Biochemist: The target is a ParB/Sulfiredoxin domain-containing protein from Actinomycetota, and the binder is a nanobody. Residues are numbered sequentially along each chain.
Target sequence: MVAMVDFMSLEEQVDKDFTVARRRAWLRGLVRRVWGKAGGGKLLAFQEMRRSLGASGGIARGRSTVELERIVGSDGKSDWFDERFMPLRGLSRERWKRIDRALRLGAELPPVSLYKLGDAYFVRDGHHRVSVARFHGAEWIDAEVTEFWSPRAPEAPAPAREHPTGAATALAL
Starting nanobody, the first baseline: EVQLVESGGGLVQTGDSLRLSCAASGSISDKAVQAWFRQAPGKQRELVARVRPGLSTLYADFAKVRFTISRDTAKQTVYLQMSSLRPEDTAVYYCAVVSADYEYWGQGTQVTVSS

In silico complex, binder last:
């Protein structure tokens, strides 16, 4: 959810964004400790999932637009983020803030690099971009996708779709 | 690697105009934002204006009427035209290039507006 900038400078807003993102992860972890499993949730580890599913080597699929909800893990850095890609301890505050500042200023973010296995995606590169995009409530992210195949993983639907925002939404209402 | 050099700052009186320039030593990606920031003593750095190819310009509220940002792509230069200057505009003005992967900052140019 994009925070409203009332009387705050860009730097104050970026600082607040990170604080709120960390608070989301902390609160989710607290709910799990009190009413569920201990600790915060973890991203799935790609190498473990690839091994357990017997996945074959990857095939480059090129650029596509991927639903953020299908990004469930990472190749490395699984301990830096909770299961919703909100930042935990160990994550560079300054790197997250740099990407948030770039987004708020209107820079065009480069595509992230994802591994695809069945219906699920795992971040190879661009973890902070995924985290910042999720923080702002984006539904989609541009990605370069490398697909792995496994006989035990279901076939994924086509990832490229038009963004749900914009003129189509306005006209339908 | 890109180096940014600001120029055009100085001491002026209330009501004066100044034009700041920011020359880049190399090509700047059209995905990056070129911007002016300022920092007054004891305050946080704040955005003044930003520009990117294919995007409308954005101005801070205090700058919307009095300041104009522009680009000369042939010269790899970004300008900030400041009009109707006030003492509260006194600050070091920084040119920046911002992207997801990098930030480049100039060393800053002092603007001082006397009453």
């Amino acid at each position: 959810m994009v925070a409203m900038v009332d009387f705050m400078s860009l730097e104050e807003q970026v600082d607040k964004d990170f604080t709120v993102a960390r608070r989301r992860a902390w609160l989710r972890g607290l709910v799990r400790r009190v009413w569920g499993k201990a600790g915060g949730g973890k991203l799935l580890a790609f190498q473990e999932m690839r091994r357990s599913l017997g996945a074959s080597g990857g095939i480059a699929r090129g650029r596509s637009t991927v639903e953020l909800e299908r990004i469930v893990g990472s190749d490395g850095k699984s301990d830096w983020f909770d299961e919703r890609f909100m930042p935990l301890r160990g994550l560079s505050r300054e790197r997250w803030k740099r990407i948030d500042r770039a987004l708020r200023l209107g820079a065009e973010l480069p595509p992230v690099s994802l591994y695809k296995l069945g219906d699920a995606y795992f971040v190879r590169d661009g973890h902070h971009r995924v985290s910042v995009a999720r923080f702002h409530g984006a539904e989609w992210i541009d990605a370069e996708v490398t697909e792995f195949w496994s006989p035990r993983a279901p076939e994924a639907p086509a990832p490229a779709r038009e963004h749900p925002t914009g003129a189509a939404t306005a006209l339908a209402l | 690697e890109v180096q940014l050099v600001e120029s055009g700052g100085g001491l002026v009186q209330t009501g004066d105009s100044l034009r700041l320039s920011c020359a880049a030593s190399g090509s700047i990606s059209d995905k990056a934002v070129q911007a002016w920031f300022r920092q007054a003593p004891g305050k946080q750095r704040e955005l003044v204006a930003r520009v990117r190819p294919g995007l409308s310009t954005l101005y801070a509220d205090f700058a919307k009427v009095r300041f104009t940002i522009s680009r000369d792509t042939a010269k790899q230069t970004v300008y900030l035209q400041m009009s109707s200057l006030r003492p509260e505009d006194t600050a070091v003005y920084y040119c920046a290039v911002v992207s997801a992967d990098y930030e480049y900052w100039g060393q800053g140019t002092q603007v001082t507006v006397s009453s």
All structures and binding outcomes discussed here are computed by a structure prediction model; none was measured in a laboratory. First trial: would Glu103→Tyr, in CDR3, make the binder better?

Structural biologist: Probably not; it is predicted to be far worse, so the baseline stands. Glu103 packs against the target's Arg98 and Arg101 and forms a salt bridge with Arg101. The model finds no reliable placement for Tyr103. A likely reason is that tyrosine has no negative charge to offer Arg101.

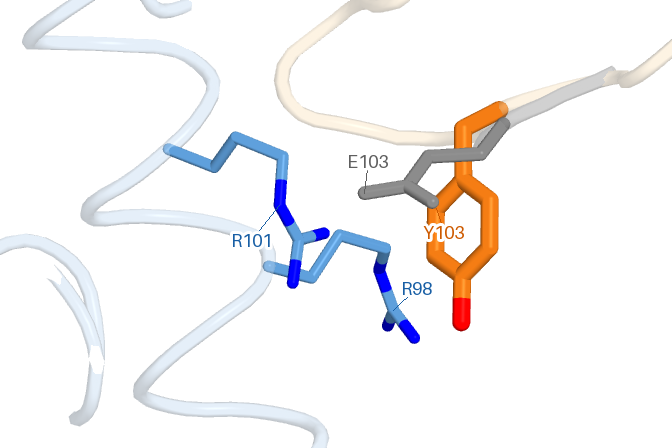
Close-up of Glu103→Tyr laid onto the earlier design's pose, with the old side chain in gray, the new one in orange and the target's Arg98 and Arg101 in blue. Throughout, dashed lines are the polar contacts of just the one model drawn; the text counts only contacts that most of the models share.

Biochemist: Next, two substitutions together: Val33→Ile in CDR1 and Leu55→Phe in CDR2. Tell me plainly whether the pair helps or harms binding.

Structural biologist: Harms, and by a wide margin in the prediction. The baseline is unchanged. Val33 sits against the target's Leu105, Gly106 and Ala107, while Leu55 covers Gly106. Neither replacement gets a trustworthy position. Both are larger, so crowding is a plausible cause, but the pair can't tell us which one matters more.

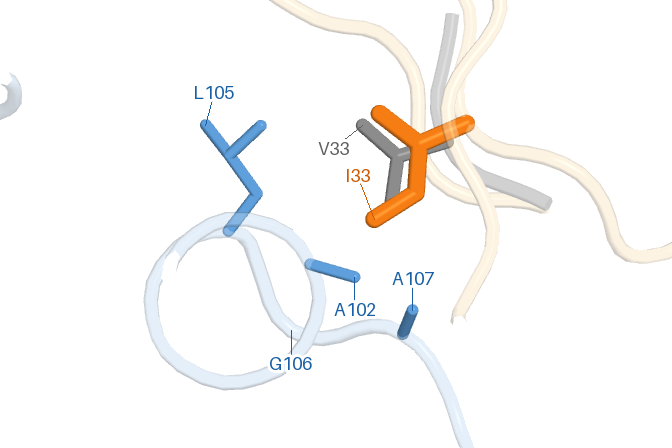
Close-up of Val33→Ile beside the target's Ala102, Leu105, Gly106 and Ala107.

Biochemist: Now three in CDR3: Ser99→Gly, Tyr102→Met and Glu103→Asp. If these were the only differences from the baseline, would binding remain the same?

Structural biologist: No, it would be expected to decrease, so none is kept. Ser99 and Tyr102 have only slight contact with the target to begin with; Gly99 keeps its share, and Met102 has none that lasts. Asp103 still pairs with Arg98 and Arg101 but packs only on Arg98, perhaps because its side chain is shorter. Ala100 gains contact with the target's Leu109, while the binder's Gln44 loses Glu12. The three changes can't be separated.

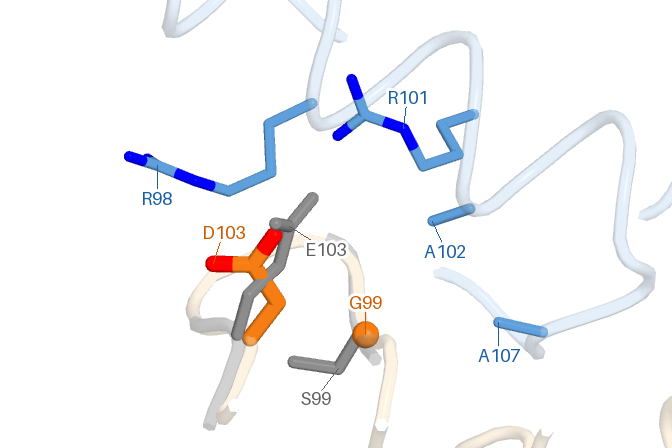
Close-up of Glu103→Asp and Ser99→Gly near the target's Arg98, Arg101, Ala102 and Ala107.

Biochemist: What does Leu55→Ile, in CDR2, do to the strength of the complex?

Structural biologist: Nothing notable, by prediction, and the baseline keeps Leu55. Both residues pack on the target's Gly106. They are the same size and equally nonpolar, which probably explains the tie.

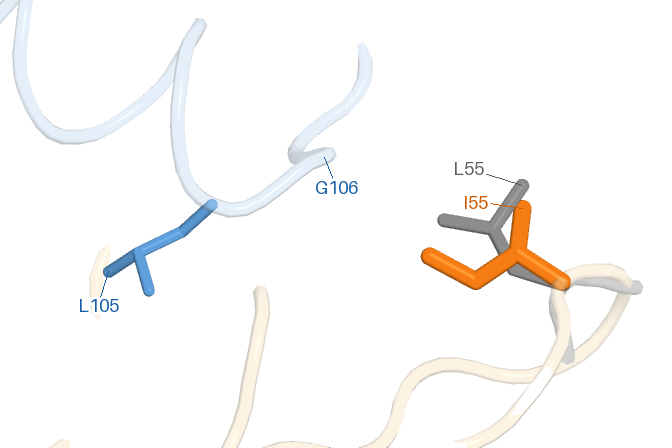
Close-up of Leu55→Ile at the target's Leu105 and Gly106.

Biochemist: Take Arg52→Ser in CDR2 with Glu103→Pro in CDR3. Does the pair strengthen or weaken the complex with the target?

Structural biologist: It weakens it severely, according to the model, and is dropped. Arg52 uses its side chain to hydrogen-bond the backbone of the target's Gly106 and to form a salt bridge with Glu108. Glu103 has its own salt bridge, with Arg101. Serine and proline carry no charge, so both pairings would probably go, though the model places neither residue with confidence. The blame can't be divided between them.

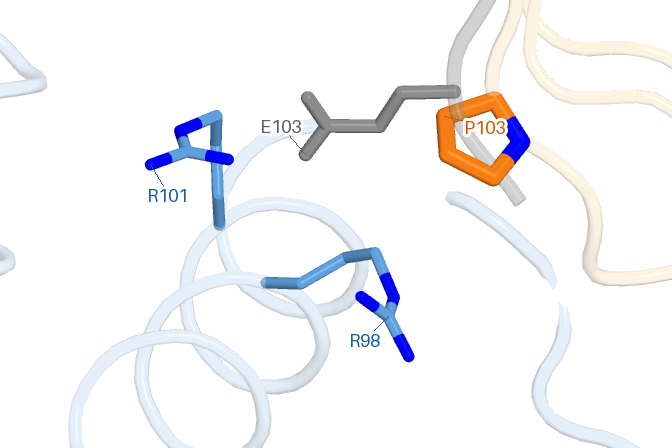
Close-up of Glu103→Pro laid onto the earlier design's pose, near the target's Arg98 and Arg101.

Biochemist: Would you be able to tell me whether Glu103→Ile, on its own, damages the interface?

Structural biologist: Yes, binding likely suffers, and the predicted loss is large. Glu103 stays. Isoleucine can pack but can't form a salt bridge with Arg101, which is probably the problem. Its modelled position is too uncertain to read contacts from.

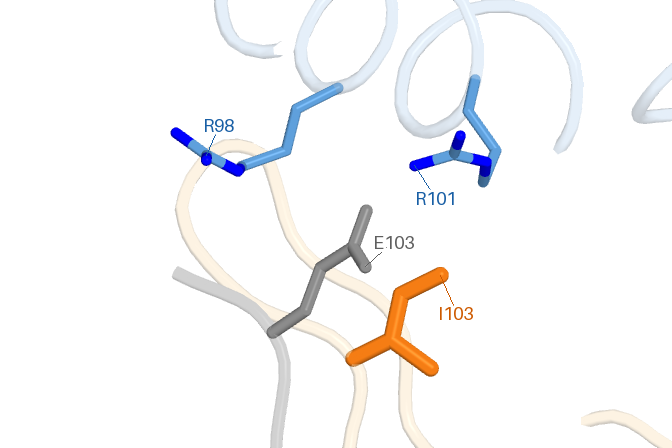
Close-up of Glu103→Ile near the target's Arg98 and Arg101.

Biochemist: Would Val33→Met in CDR1, together with Arg52→Gly in CDR2, make the binder better?

Structural biologist: Probably not; the prediction is far worse, and the baseline holds. Val33 lies on Leu105, Gly106 and Ala107 of the target, next to where Arg52 engages Gly106 and Glu108. Glycine has no side chain to replace the arginine's contacts, which may be part of the loss. The larger methionine could contribute too, and neither new residue is reliably placed.

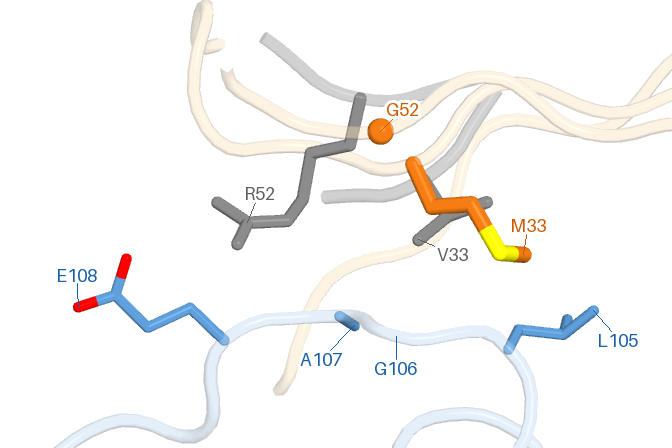
Close-up of Val33→Met and Arg52→Gly laid onto the earlier design's pose, near the target's Leu105, Gly106, Ala107 and Glu108.

Biochemist: Tell me plainly whether Ala100→Leu, in CDR3, helps or harms.

Structural biologist: Harms, with a large predicted drop, so Ala100 remains. The alanine rests against the target's Pro110. Leucine is equally nonpolar but bulkier, so a lack of room is the likeliest reason. The model can't settle on a position for it.

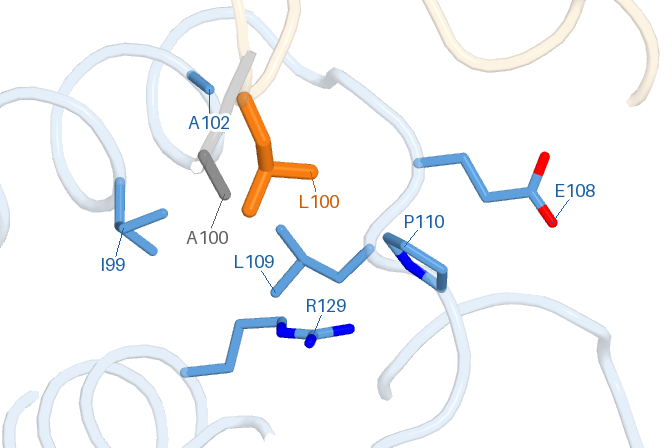
Close-up of Ala100→Leu near the target's Ile99, Ala102, Glu108, Leu109, Pro110 and Arg129.

Biochemist: If Arg52→Lys, in CDR2, were the only difference from the baseline, would binding remain the same?

Structural biologist: No, it would be predicted to increase. Lys52 is carried forward into a new baseline. It keeps the salt bridge with the target's Glu108 and packs on Gly106, Ala107 and Glu108, although the hydrogen bond to Gly106's backbone goes. Elsewhere, the binder's Gln44 now packs on Glu11 and hydrogen-bonds Asp15, and Leu47 reaches Leu10. The broader packing may account for the gain.

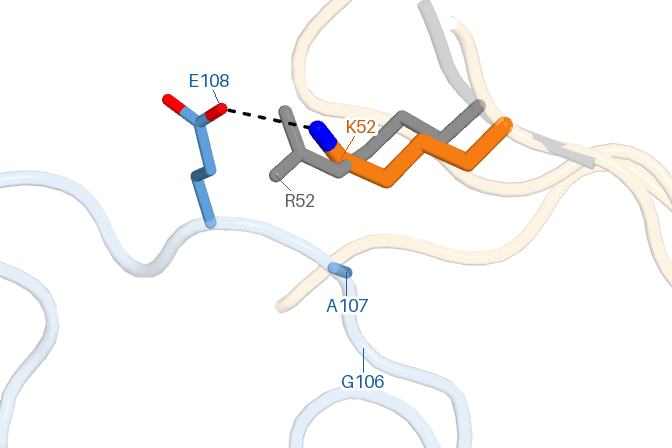
Close-up of Arg52→Lys near the target's Gly106, Ala107 and Glu108.

Biochemist: On that Lys52 baseline, what do Leu55→Lys, Ala100→Ser and Glu103→Asp do together to the strength of the complex?

Structural biologist: They weaken it, by prediction, and all three are set aside. Lys55 loses Leu55's hold on the target's Gly106. Ser100 keeps the backbone hydrogen bond to Arg98 that Ala100 makes. Asp103 keeps its salt bridge with Arg101 but no longer packs on it. The new contacts of Gln44 and Leu47 also disappear. Swapping a nonpolar side chain for a charged one at 55 may hurt, but this trial doesn't isolate it.

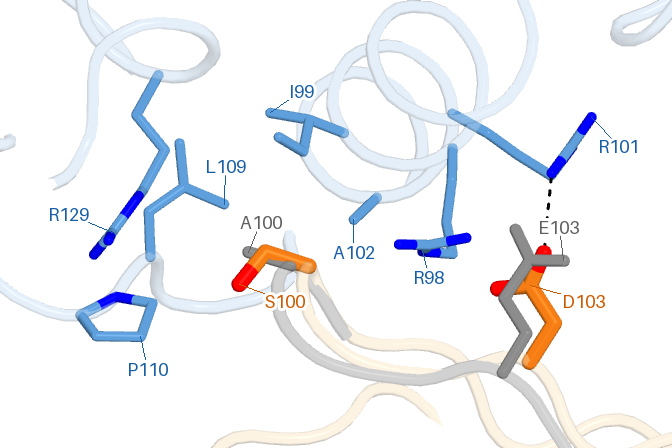
Close-up of Ala100→Ser and Glu103→Asp near the target's Arg98, Ile99, Arg101, Ala102, Leu109, Pro110 and Arg129.

Biochemist: Does Lys52→Leu strengthen or weaken the complex?

Structural biologist: It does neither, as far as the model can tell, and the baseline keeps Lys52. That is surprising, because Leu52 packs only on Gly106 and gives up the salt bridge with Glu108. The binder's Lys31 also loses its contacts with Glu108, and Asp101 its backbone hydrogen bond to Arg98. The contacts don't explain the tie. It does warn us against crediting Lys52's charge alone.

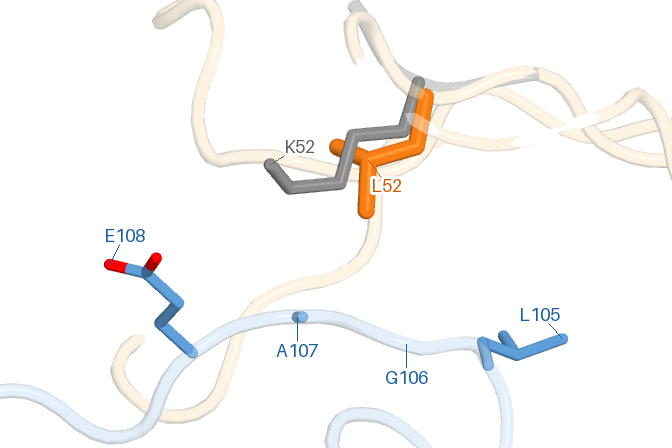
Close-up of Lys52→Leu near the target's Leu105, Gly106, Ala107 and Glu108.

Biochemist: Would you be able to tell me whether Arg50→Tyr in CDR2, with Tyr102→Glu and Glu103→Trp in CDR3, damages the interface?

Structural biologist: Yes, binding likely suffers, and badly. The baseline doesn't move. Arg50's side chain hydrogen-bonds the backbone of the target's Leu105 and packs on that residue, while Glu103 pairs with Arg101. Tryptophan can't supply that negative charge, a probable contributor. Still, three changes came at once, and none of the new residues has a dependable position.

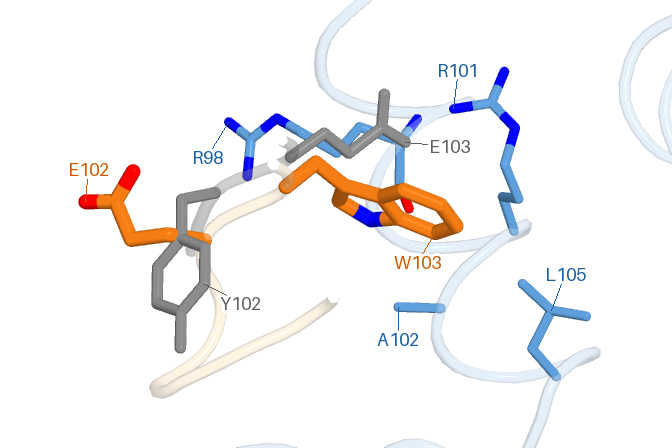
Close-up of Glu103→Trp and Tyr102→Glu laid onto the earlier design's pose, near the target's Arg98, Arg101, Ala102 and Leu105.

Biochemist: Would Val98→Tyr and Tyr102→Trp, both in CDR3, make the binder better?

Structural biologist: Probably not; the pair is predicted to be far worse, and neither is adopted. Tyr98 still packs on the target's Ala102 and Leu105, as Val98 does, and Trp102 finds no lasting contact. The damage shows nearby: Lys31 loses Glu108, and Lys52 loses Ala107, though Asp101 picks up Pro110. The added bulk may be disturbing the neighbors, but we can't say which substitution is responsible.

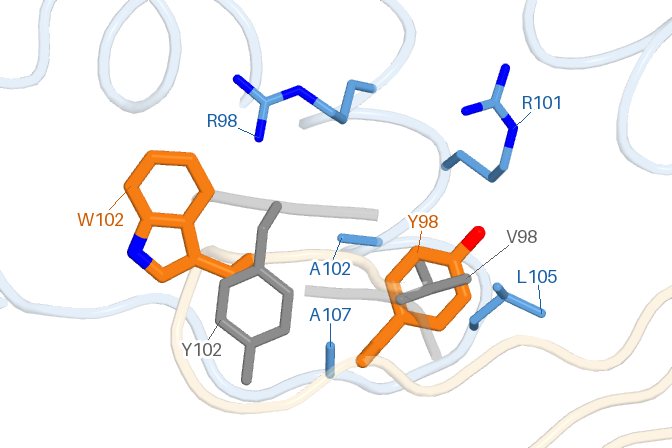
Close-up of Val98→Tyr and Tyr102→Trp near the target's Arg98, Arg101, Ala102, Leu105 and Ala107.

Biochemist: Now Gln34→Glu in CDR1, with Val98→Ile and Asp101→Glu in CDR3. Do they help or harm?

Structural biologist: They help, in the model's estimate, and all three join Lys52 in the new baseline. Residue 34 has no steady target contact before or after. Ile98 packs on Ala102 and Leu105 just as Val98 does. Asp101 gives up its backbone hydrogen bond to Arg98, and Glu101 packs on Pro110 instead, perhaps because its side chain is longer. Lys31 reaches Pro110 as well, while Lys52 loses Ala107. The credit belongs to the group.

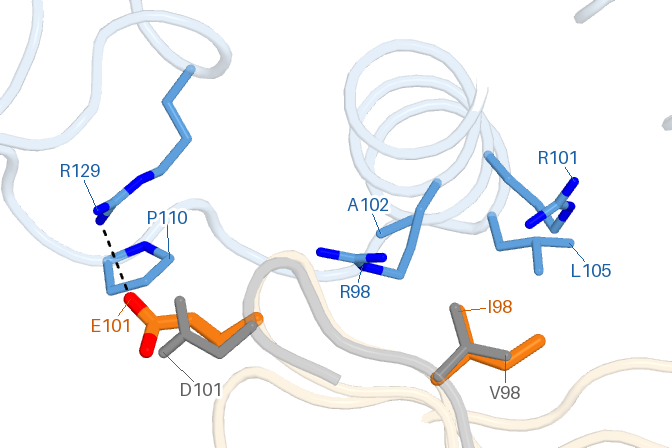
Close-up of Val98→Ile and Asp101→Glu near the target's Arg98, Arg101, Ala102, Leu105, Pro110 and Arg129.

Biochemist: If Val33→Phe in CDR1 and Tyr59→Phe in CDR2 were the only differences from this baseline, would binding remain the same?

Structural biologist: No, it would be expected to decrease, so both are left out. Phe33 touches the same Leu105, Gly106 and Ala107 as Val33, and Tyr59 has only a faint contact with the target's Ala3 to lose. However, the whole modelled pose shifts, and Lys31 loses both Glu108 and Pro110. Phenylalanine's size at 33 may force that shift, though the pair leaves it unproven.

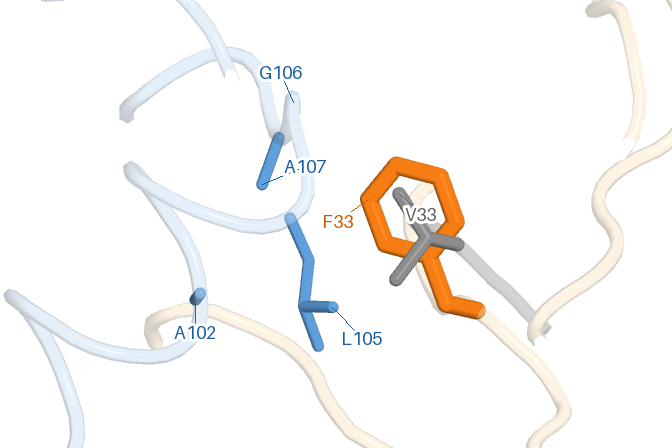
Close-up of Val33→Phe near the target's Ala102, Leu105, Gly106 and Ala107.

Biochemist: What do Lys31→Met in CDR1 and Ser56→Pro in CDR2 do to the strength of the complex?

Structural biologist: They strengthen it, by prediction, and both are carried forward. Met31 keeps the backbone-to-backbone hydrogen bond with Glu108 and the packing on Glu108 and Pro110. Only Lys31's salt bridge with Glu108 is lost. Methionine's nonpolar side chain may suit Pro110 better. Residue 56 has no steady contact either way, so its share is unknown.

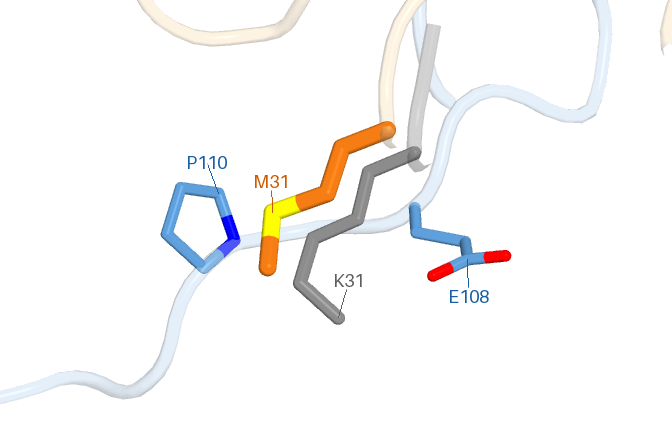
Close-up of Lys31→Met near the target's Glu108 and Pro110.

Biochemist: So which design ends up best?

Structural biologist: The one from this last trial, carrying Met31, Glu34, Lys52, Pro56, Ile98 and Glu101. It is predicted to bind far better than the starting nanobody.
Final sequence: EVQLVESGGGLVQTGDSLRLSCAASGSISDMAVEAWFRQAPGKQRELVARVKPGLPTLYADFAKVRFTISRDTAKQTVYLQMSSLRPEDTAVYYCAVISAEYEYWGQGTQVTVSS

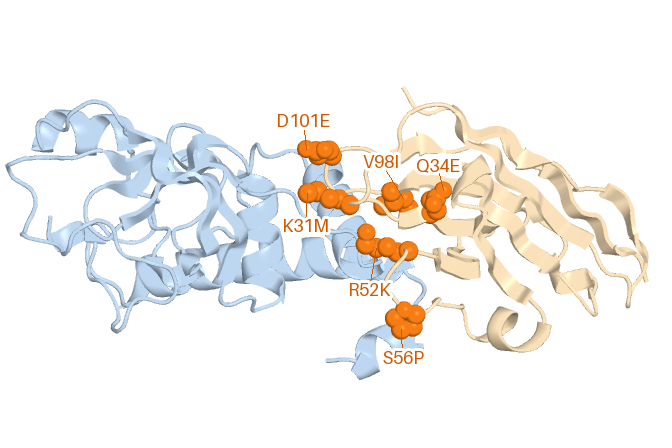
The whole final complex, with the target in pale blue, the binder in pale orange and the side chains that differ from the start as orange spheres.

Biochemist: What, then, does this target want from a binder?

Structural biologist: The predictions favor a glutamate at 103, facing the target's Arg98 and Arg101. Tyrosine and isoleucine each fail there alone, and aspartate appears only in losing groups. They also favor a small residue at 100, where leucine alone is very costly; serine remains unresolved.

Around the target's Leu105 and Gly106, they favor compact nonpolar side chains. Leucine and isoleucine are interchangeable at 55, and valine or isoleucine serves at 98. Valine looks safest at 33, since every larger replacement sits in a losing pair. Arg50, which holds Leu105's backbone, is best kept, though it was replaced only within a group.

At 52, lysine is preferred to arginine, but leucine ties with lysine, so a positive charge there isn't clearly essential. Near Glu108 and Pro110, Met31 and Glu101 look favorable, each with the doubt that it arrived in company. What to avoid is losing the acid at 103 or adding bulk at 100; extra bulk at 33 and 98 is also suspect.